User: How can a nanobody grip a surface that mixes exposed hydrophobic side chains with long, positively charged arginines? The site is on a bacterial PilZ domain-containing protein.

Target: MELETDMERRWSDRLHVALDAVLLPQDSPLERCRTRDIGLEGAFLCTRQPRFRTGTRLDVEFLVPRDGELARRCLPALVIHHAEDGLGVMFLAFDQQTFRSIEELVYGTASLRLGAGN

Starting nanobody: QVQLVESGGGLVQAGGSLRLSCAASGFTEPITDMHWYRQAPGKEREWVAAILIDLGIIHYADSVKGRFTISRDNAKNTVYLQMNSLKPEDTAVYYCNVEVTYDVFEVDDYWGQGTQVTVSS

Here is the predicted structure of the unmutated complex.
């Protein structure tokens, strides 16, 4: 069964998790959003009325759990998918700290990643 | 009854400083999202700065970065905008805005009456 037809070009797993995030456009107000899923390559961001079109570049700031606190991790992204309830984004660049934060989030619970497709 | 009151505006020479205040009252929900906007005569309202108090996120428009600082009083529902190195193009009515987000799909929006800032050359 081809369960990952739309995900064949994804080289990392997606974690289905609701992380608070903020869209940081250059010349308009910031917008609160929340992930539906996140991986090393990108995320789907739930938002009330996605007003950013495919091809828009913006920063996304994620609030990632770390040692009982929320750490801010900000990275540039490209809007690649526009849906009624959100936006798919592709991450354009990583600093090392941000990459490790997402990597640890997605893969850091190794005992829970047993089985298919995690 | 929800109320936002801006204060601290006035007339100042270029290069000077002003500190604006926005006092919020009457909210039944915790205030977390506070913004400053400004509107010069004949221009559209322009976003200036934001503070997301619950998340510790502060963001500025490029035109004011390094000159303006948004901050809050931890003991009060009051947000400040410290404006340094003021330029004549900063002349505008400055508005305080509060957004109350119940869910990413449900946001309420509140505005103050504005305070005039005039920067003379």
């Amino acid at each position: 069964m081809e369960l990952e037809t739309d995900m064949e070009r994804r080289w990392s797993d997606r974690l289905h998790v609701a992380l608070d995030a903020v869209l940081l456009p250059q010349d308009s107000p910031l917008e609160r959003c929340r992930t539906r899923d996140i991986g090393l390559e990108g995320a789907f961001l739930c938002t009330r009325q996605p007003r950013f079109r495919t091809g828009t570049r913006l920063d996304v700031e994620f609030l990632v759990p770390r040692d009982g606190e929320l750490a801010r991790r900000c990275l540039p992204a490209l809007v690649i998918h526009h849906a009624e309830d959100g936006l798919g984004v592709m991450f354009l660049a990583f600093d090392q700290q941000t990459f490790r934060s997402i990597e640890e989030l997605v893969y850091g619970t190794a005992s829970l990643r047993l089985g298919a497709g995690n | 009854q929800v109320q936002l009151v801006e204060s601290g505006g006035g007339l100042v020479q270029a290069g000077g400083s002003l500190r604006l205040s926005c006092a919020a009252s009457g909210f039944t929900e915790p205030i977390t999202d506070m913004h400053w906007y400004r509107q010069a005569p004949g221009k559209e309202r322009e976003w200036v700065a934001a503070i997301l108090i619950d998340l510790g996120i502060i963001h500025y428009a490029d035109s004011v970065k390094g000159r303006f600082t948004i901050s809050r009083d931890n003991a009060k529902n009051t947000v400040y905008l410290q404006m340094n190195s003021l330029k004549p193009e900063d002349t505008a009515v400055y508005y305080c805005n509060v957004e109350v987000t119940y869910d990413v799909f449900e946001v309420d929006d509140y505005w103050g009456q504005g305070t005039q800032v005039t920067v003379s050359s």

Model: It has to cover nonpolar surface while leaving charged groups with partners or water. The starting design lays CDR2 against target V22, L24 and L30, pairs aspartates with target R32 and R34, and rests CDR3 against target R48. All structures and binding effects here are computed, not measured.

Numbering is sequential along each chain, without an antibody scheme. Mutations are always the binder's, and each variant is made from the template, the best design so far.

User: How does T32I/D54E/G56L compare with the starting template in affinity?

Model: It is predicted to fall short. In the template, binder T32 grazes target R32, D54 forms a salt bridge with it, and G56 makes a backbone hydrogen bond to target R72. The variant has no reliable pose, so its new contacts are unknown.

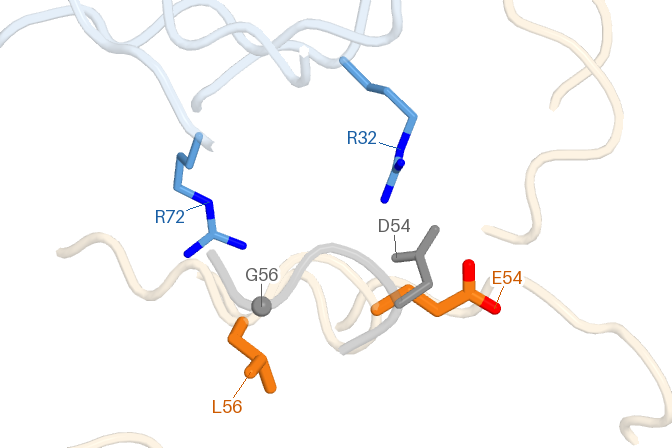
G56L and D54E near target R32 and R72, with old side chains gray, new ones orange and target residues blue. Throughout, dashed lines are the polar contacts of just the one model drawn; the description keeps to bonds found in a majority of the models.

User: Say we introduce D33E/L55D/G56W. Gain, loss or no real change?

Model: A predicted loss, with uncertain placement. Lengthening binder D33 may disturb its salt bridge to target R32, while L55D puts charge where leucine meets target R32 and L63.

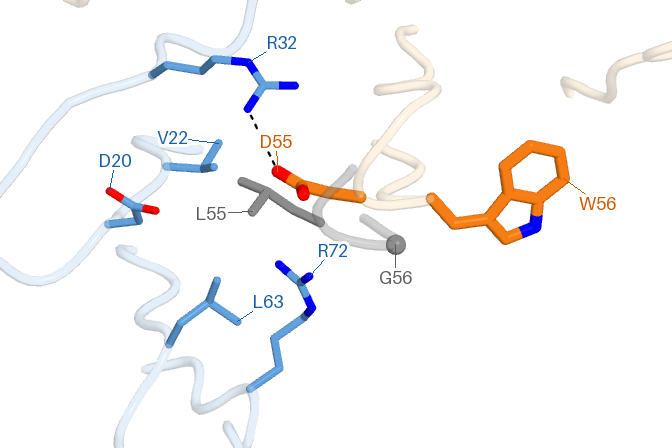
L55D and G56W with target R32, L63 and R72.

User: Would you expect A50V/I57Q/H59F to help engagement?

Model: No, it should hinder it severely, and the modelled pose is unreliable. Binder A50 touches target L30, I57 lies against target V22, E61 and R72, and H59 meets target L24. Glutamine may be too polar for that patch.

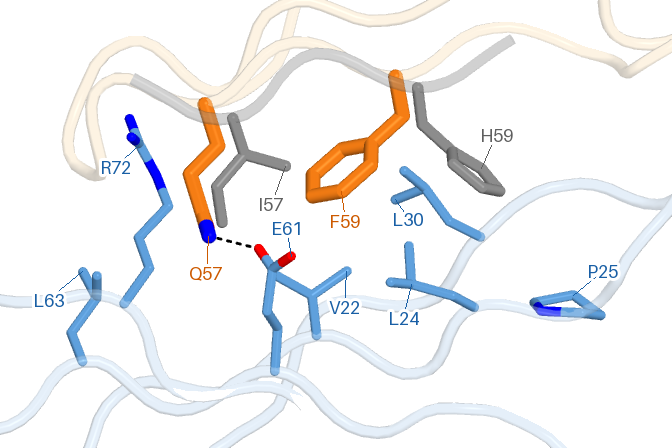
H59F and I57Q with target V22, L24, E61 and R72.

User: Is the binder improved by I57D/F105H?

Model: It appears not; predicted binding drops sharply, with no dependable pose. Aspartate would bring negative charge near target E61, and histidine offers a more polar ring where CDR3's F105 covers target T47, R48 and D85. Either could be responsible.

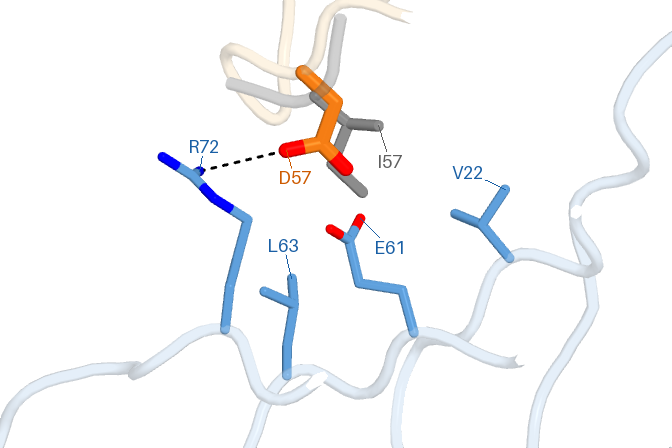
I57D with target V22, E61 and R72.

User: How does T32H/D103P measure up?

Model: It falls below the template in predicted affinity. Binder H32 only brushes target R32, as threonine did. Proline gives up D103's salt bridge to target R34, and neighboring V104 leaves target C33, suggesting that the CDR3 mutation matters more.

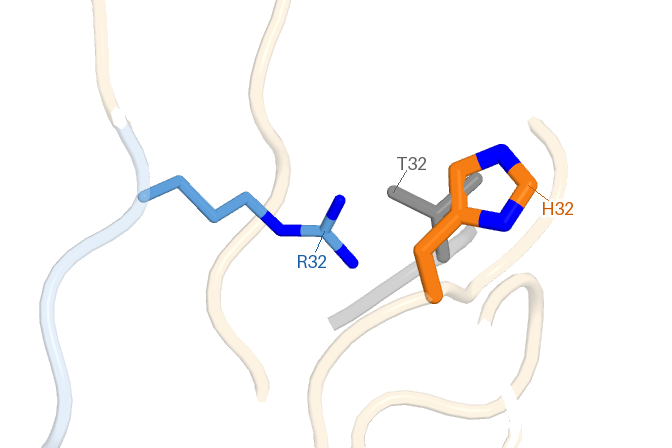
T32H beside target R32.

User: Gain or loss with A50P/D54E/V107W?

Model: A large predicted loss, and the binder cannot be placed with confidence. Proline could distort the strand beside target L30, glutamate lengthens a salt-bridging side chain, and tryptophan may crowd V107's spot against target R48.

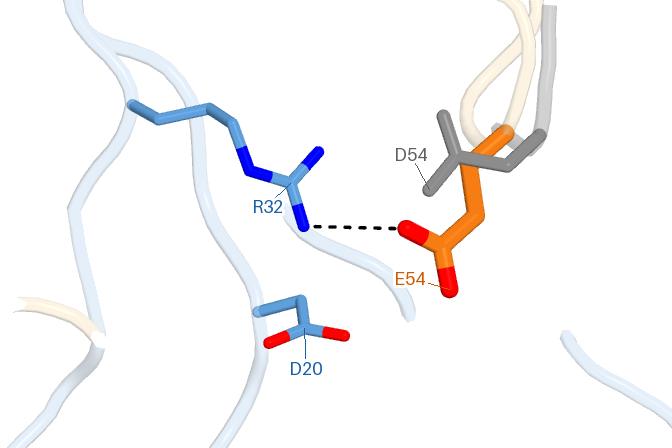
D54E with target D20 and R32.

User: Should D54E/V104P/F105L help?

Model: No, it should hinder binding greatly; no trustworthy pose emerges. Binder V104 touches target C33 and R34 and shares a backbone hydrogen bond with target R48. Proline lacks an amide hydrogen and restricts the loop, which could upset that arrangement.

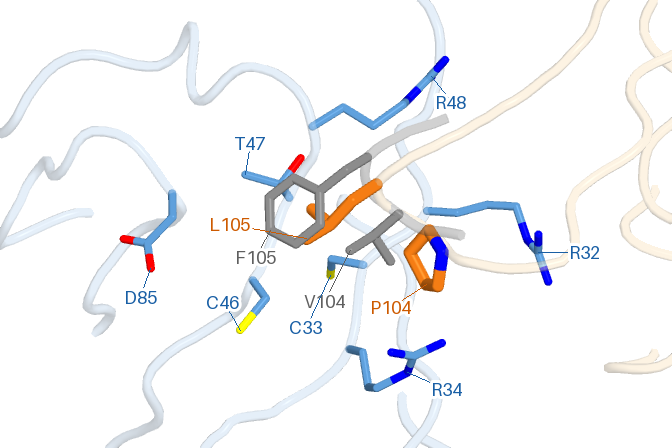
V104P and F105L with target C33, R34, T47 and R48.

User: Is L52Q/L55F/H59Y an improvement?

Model: It appears not; predicted binding is much worse and the pose unresolved. CDR2's L52 nestles against target V22, L30 and R32. Glutamine offers less nonpolar surface there, though the larger rings at binder 55 and 59 may also interfere.

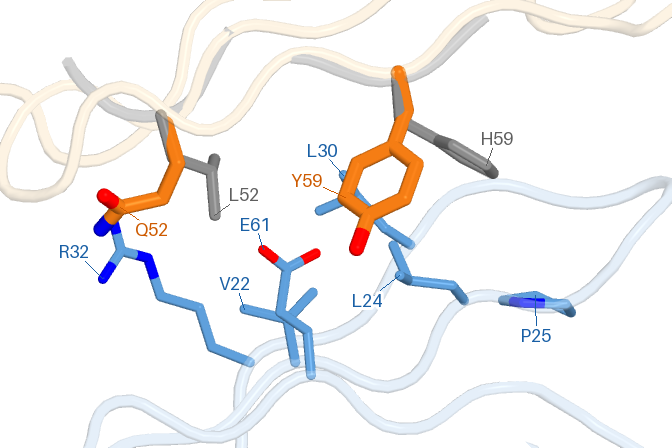
H59Y and L52Q near target L24, L30 and R32, with the variant laid onto the earlier design's pose.

User: How does F105L/V107A compare?

Model: It closely matches the template in predicted affinity and is not kept. Binder L105 contacts target C46 and T47, while A107 hardly reaches target R48. Binder E99 gains a salt bridge to that arginine, perhaps compensating. F105L alone therefore seems unlikely to explain the earlier loss with D54E and V104P.

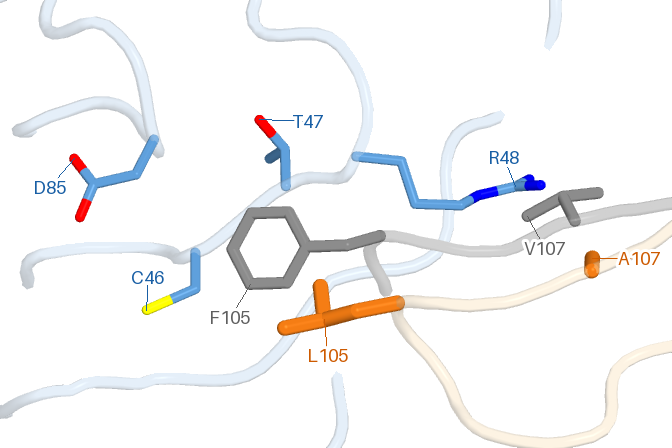
F105L and V107A with target C46, T47 and R48.

User: Say we make T32W/D33Q/D54W. Which way does binding go?

Model: Toward a large predicted loss, without a credible pose. Both aspartates that pair with target R32 disappear, and bulky rings arrive nearby. Lost charge pairing is a plausible cause, as is crowding.

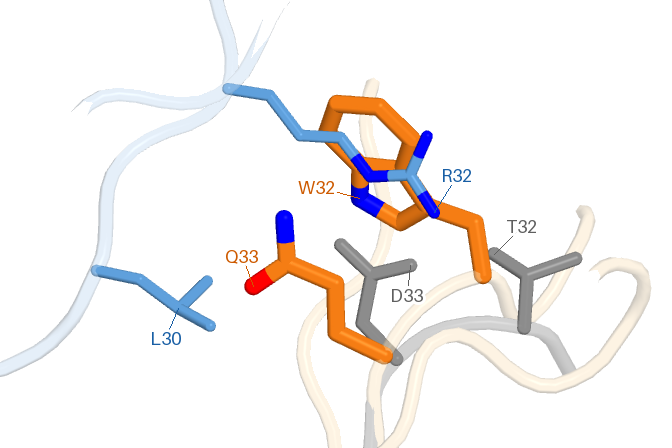
D33Q and T32W near target L30 and R32, with the variant laid onto the earlier design's pose.

User: Would L52Y/G56D/V100I help the binder engage?

Model: Yes, it should help greatly, and it becomes the template. Binder Y52 keeps leucine's contact with target L30 and adds a hydrogen bond to that residue's backbone. Binder L55 takes over the backbone bond to target R72, and H59 bonds to the backbone of target S28. Neither D56 nor I100 makes lasting contact, so tyrosine is the likeliest contributor, although its effect is not isolated.

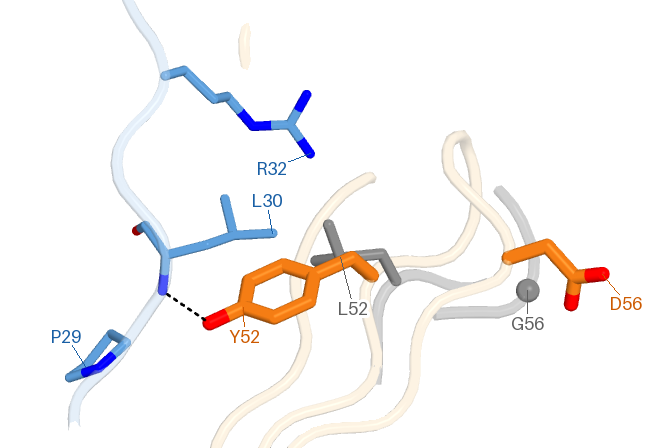
L52Y and G56D near target P29, L30 and R32, with the old binder laid onto the new pose.

User: Is that design improved by E29L/T101W?

Model: It appears so; predicted binding strengthens, and both mutations carry forward. Where CDR3's T101 reached only target R32, tryptophan also reaches target R48. A broad aromatic ring suits arginine's flat, charged end and its hydrocarbon stem. Binder position 29 in CDR1 stays clear of the target, leaving its contribution uncertain.

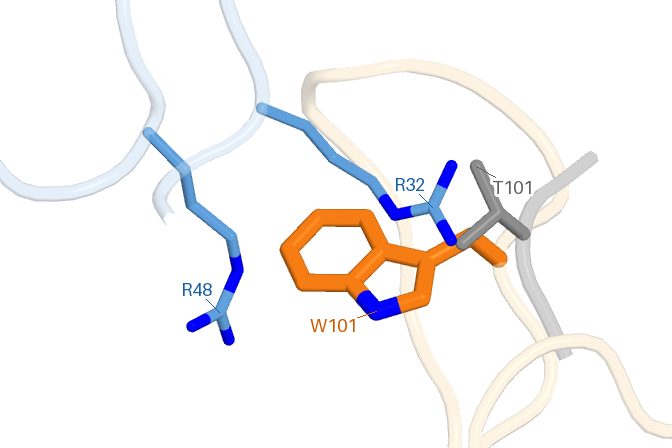
T101W with target R32 and R48.

User: How does T32D/Y52S compare with this template?

Model: It is predicted to fall far short. Binder D32 still only skims target R32. Serine hydrogen-bonds to that arginine but loses both of tyrosine's interactions with target L30, which binder L55 and I57 also leave. A hydroxyl without the ring's reach seems insufficient.

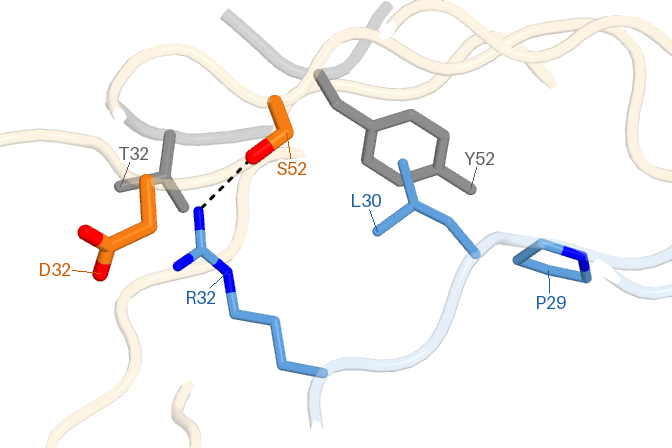
Y52S and T32D with target P29, L30 and R32.

User: Gain, loss or neither for D33W/H35F/F105E?

Model: A large predicted loss, with the pose in doubt. D33W removes a salt bridge to target R32, and F105E puts charge where a ring covers target C46, T47 and R48. Binder H35 had only marginal contact with target P29.

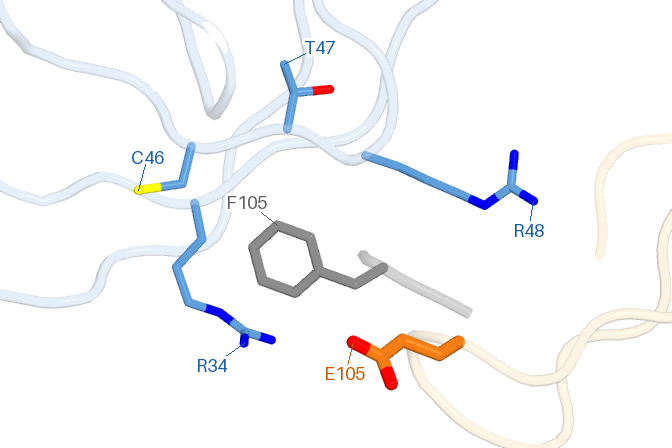
F105E near target C46, T47 and R48, with the variant laid onto the earlier design's pose.

User: Would you expect W101Q/D103W to help?

Model: No, it should hinder engagement. Binder Q101 touches and hydrogen-bonds to target R32 but no longer reaches target R48. Binder W103 finds no stable partner in place of the salt bridge to target R34, suggesting that aromatic bulk cannot replace that charge.

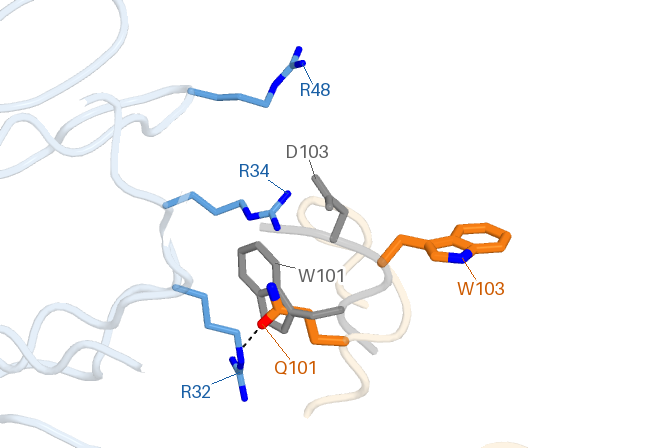
W101Q and D103W with target R32, R34 and R48.

User: Does D54S/V104D improve the binder?

Model: It appears not; predicted binding worsens greatly. Serine forfeits the salt bridge to target R32. Binder D104 loses valine's contacts with target R32, C33 and R34, and D103's salt bridge goes too. Despite the nearby arginines, position 104 seems to need nonpolar packing.

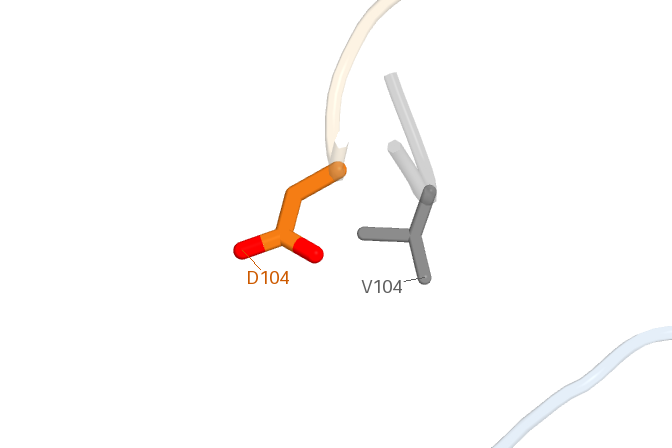
V104D, with the old binder laid onto the new pose and no target residue close enough to draw.

User: And how does Y52L/V104G compare?

Model: It falls far below the template in predicted affinity. Leucine regains its original contacts with target V22 and R32 but cannot hydrogen-bond to the backbone of target L30. Binder G104 retains only a faint touch on target R34. Both mutations may contribute.

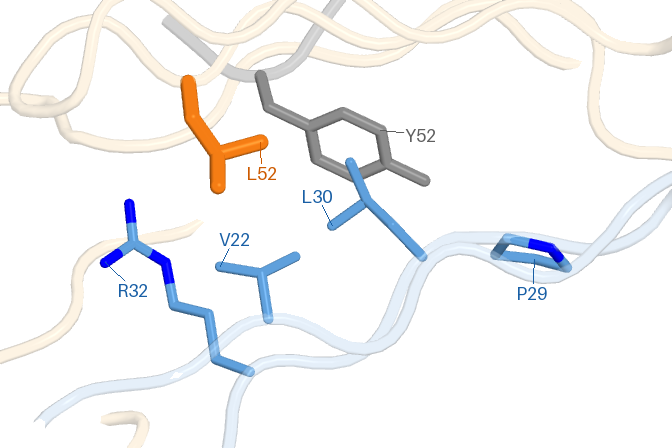
Y52L with target V22, P29, L30 and R32.

User: Which design is best overall?

Model: The one carrying E29L/L52Y/G56D/V100I/T101W. It is predicted to bind far better than the start, with a confidently modelled interface.

Final nanobody: QVQLVESGGGLVQAGGSLRLSCAASGFTLPITDMHWYRQAPGKEREWVAAIYIDLDIIHYADSVKGRFTISRDNAKNTVYLQMNSLKPEDTAVYYCNVEIWYDVFEVDDYWGQGTQVTVSS

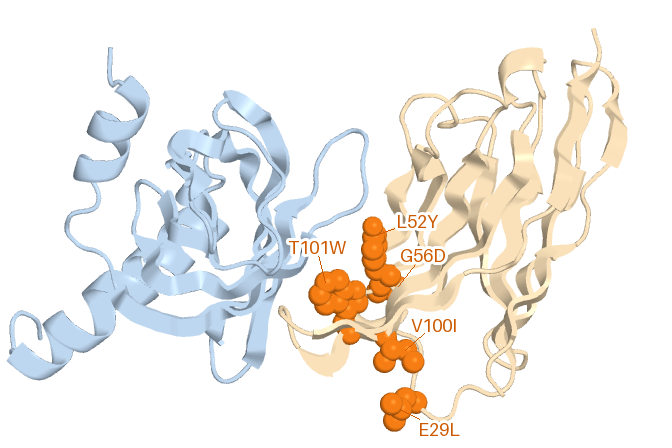
The final complex, with the target pale blue, the binder pale orange and side chains that differ from the start as orange spheres.

User: What does this target want from a binder?

Model: The predictions favor pairing its arginines with short acids while covering their nonpolar surfaces. Binder D33 and D54 pair with target R32, and D103 with target R34. In CDR3, W101 spans target R32 and R48, V104 supplies compact hydrophobic packing, and F105 covers target C46, T47 and R48, though leucine there seems tolerable.

In CDR2, they favor tyrosine at 52, able to touch target L30 and bond to its backbone, with hydrophobic L55 and I57 alongside. Binder H59 and framework W47, D62 and K65 hold the target loop from P25 to P29.

Since the mutations came in groups, the cautions are inferences. The predictions argue against removing or lengthening the salt-bridging aspartates, putting acids at binder 55, 57, 104 or 105, shrinking Y52 or W101, and placing proline or glycine at 104.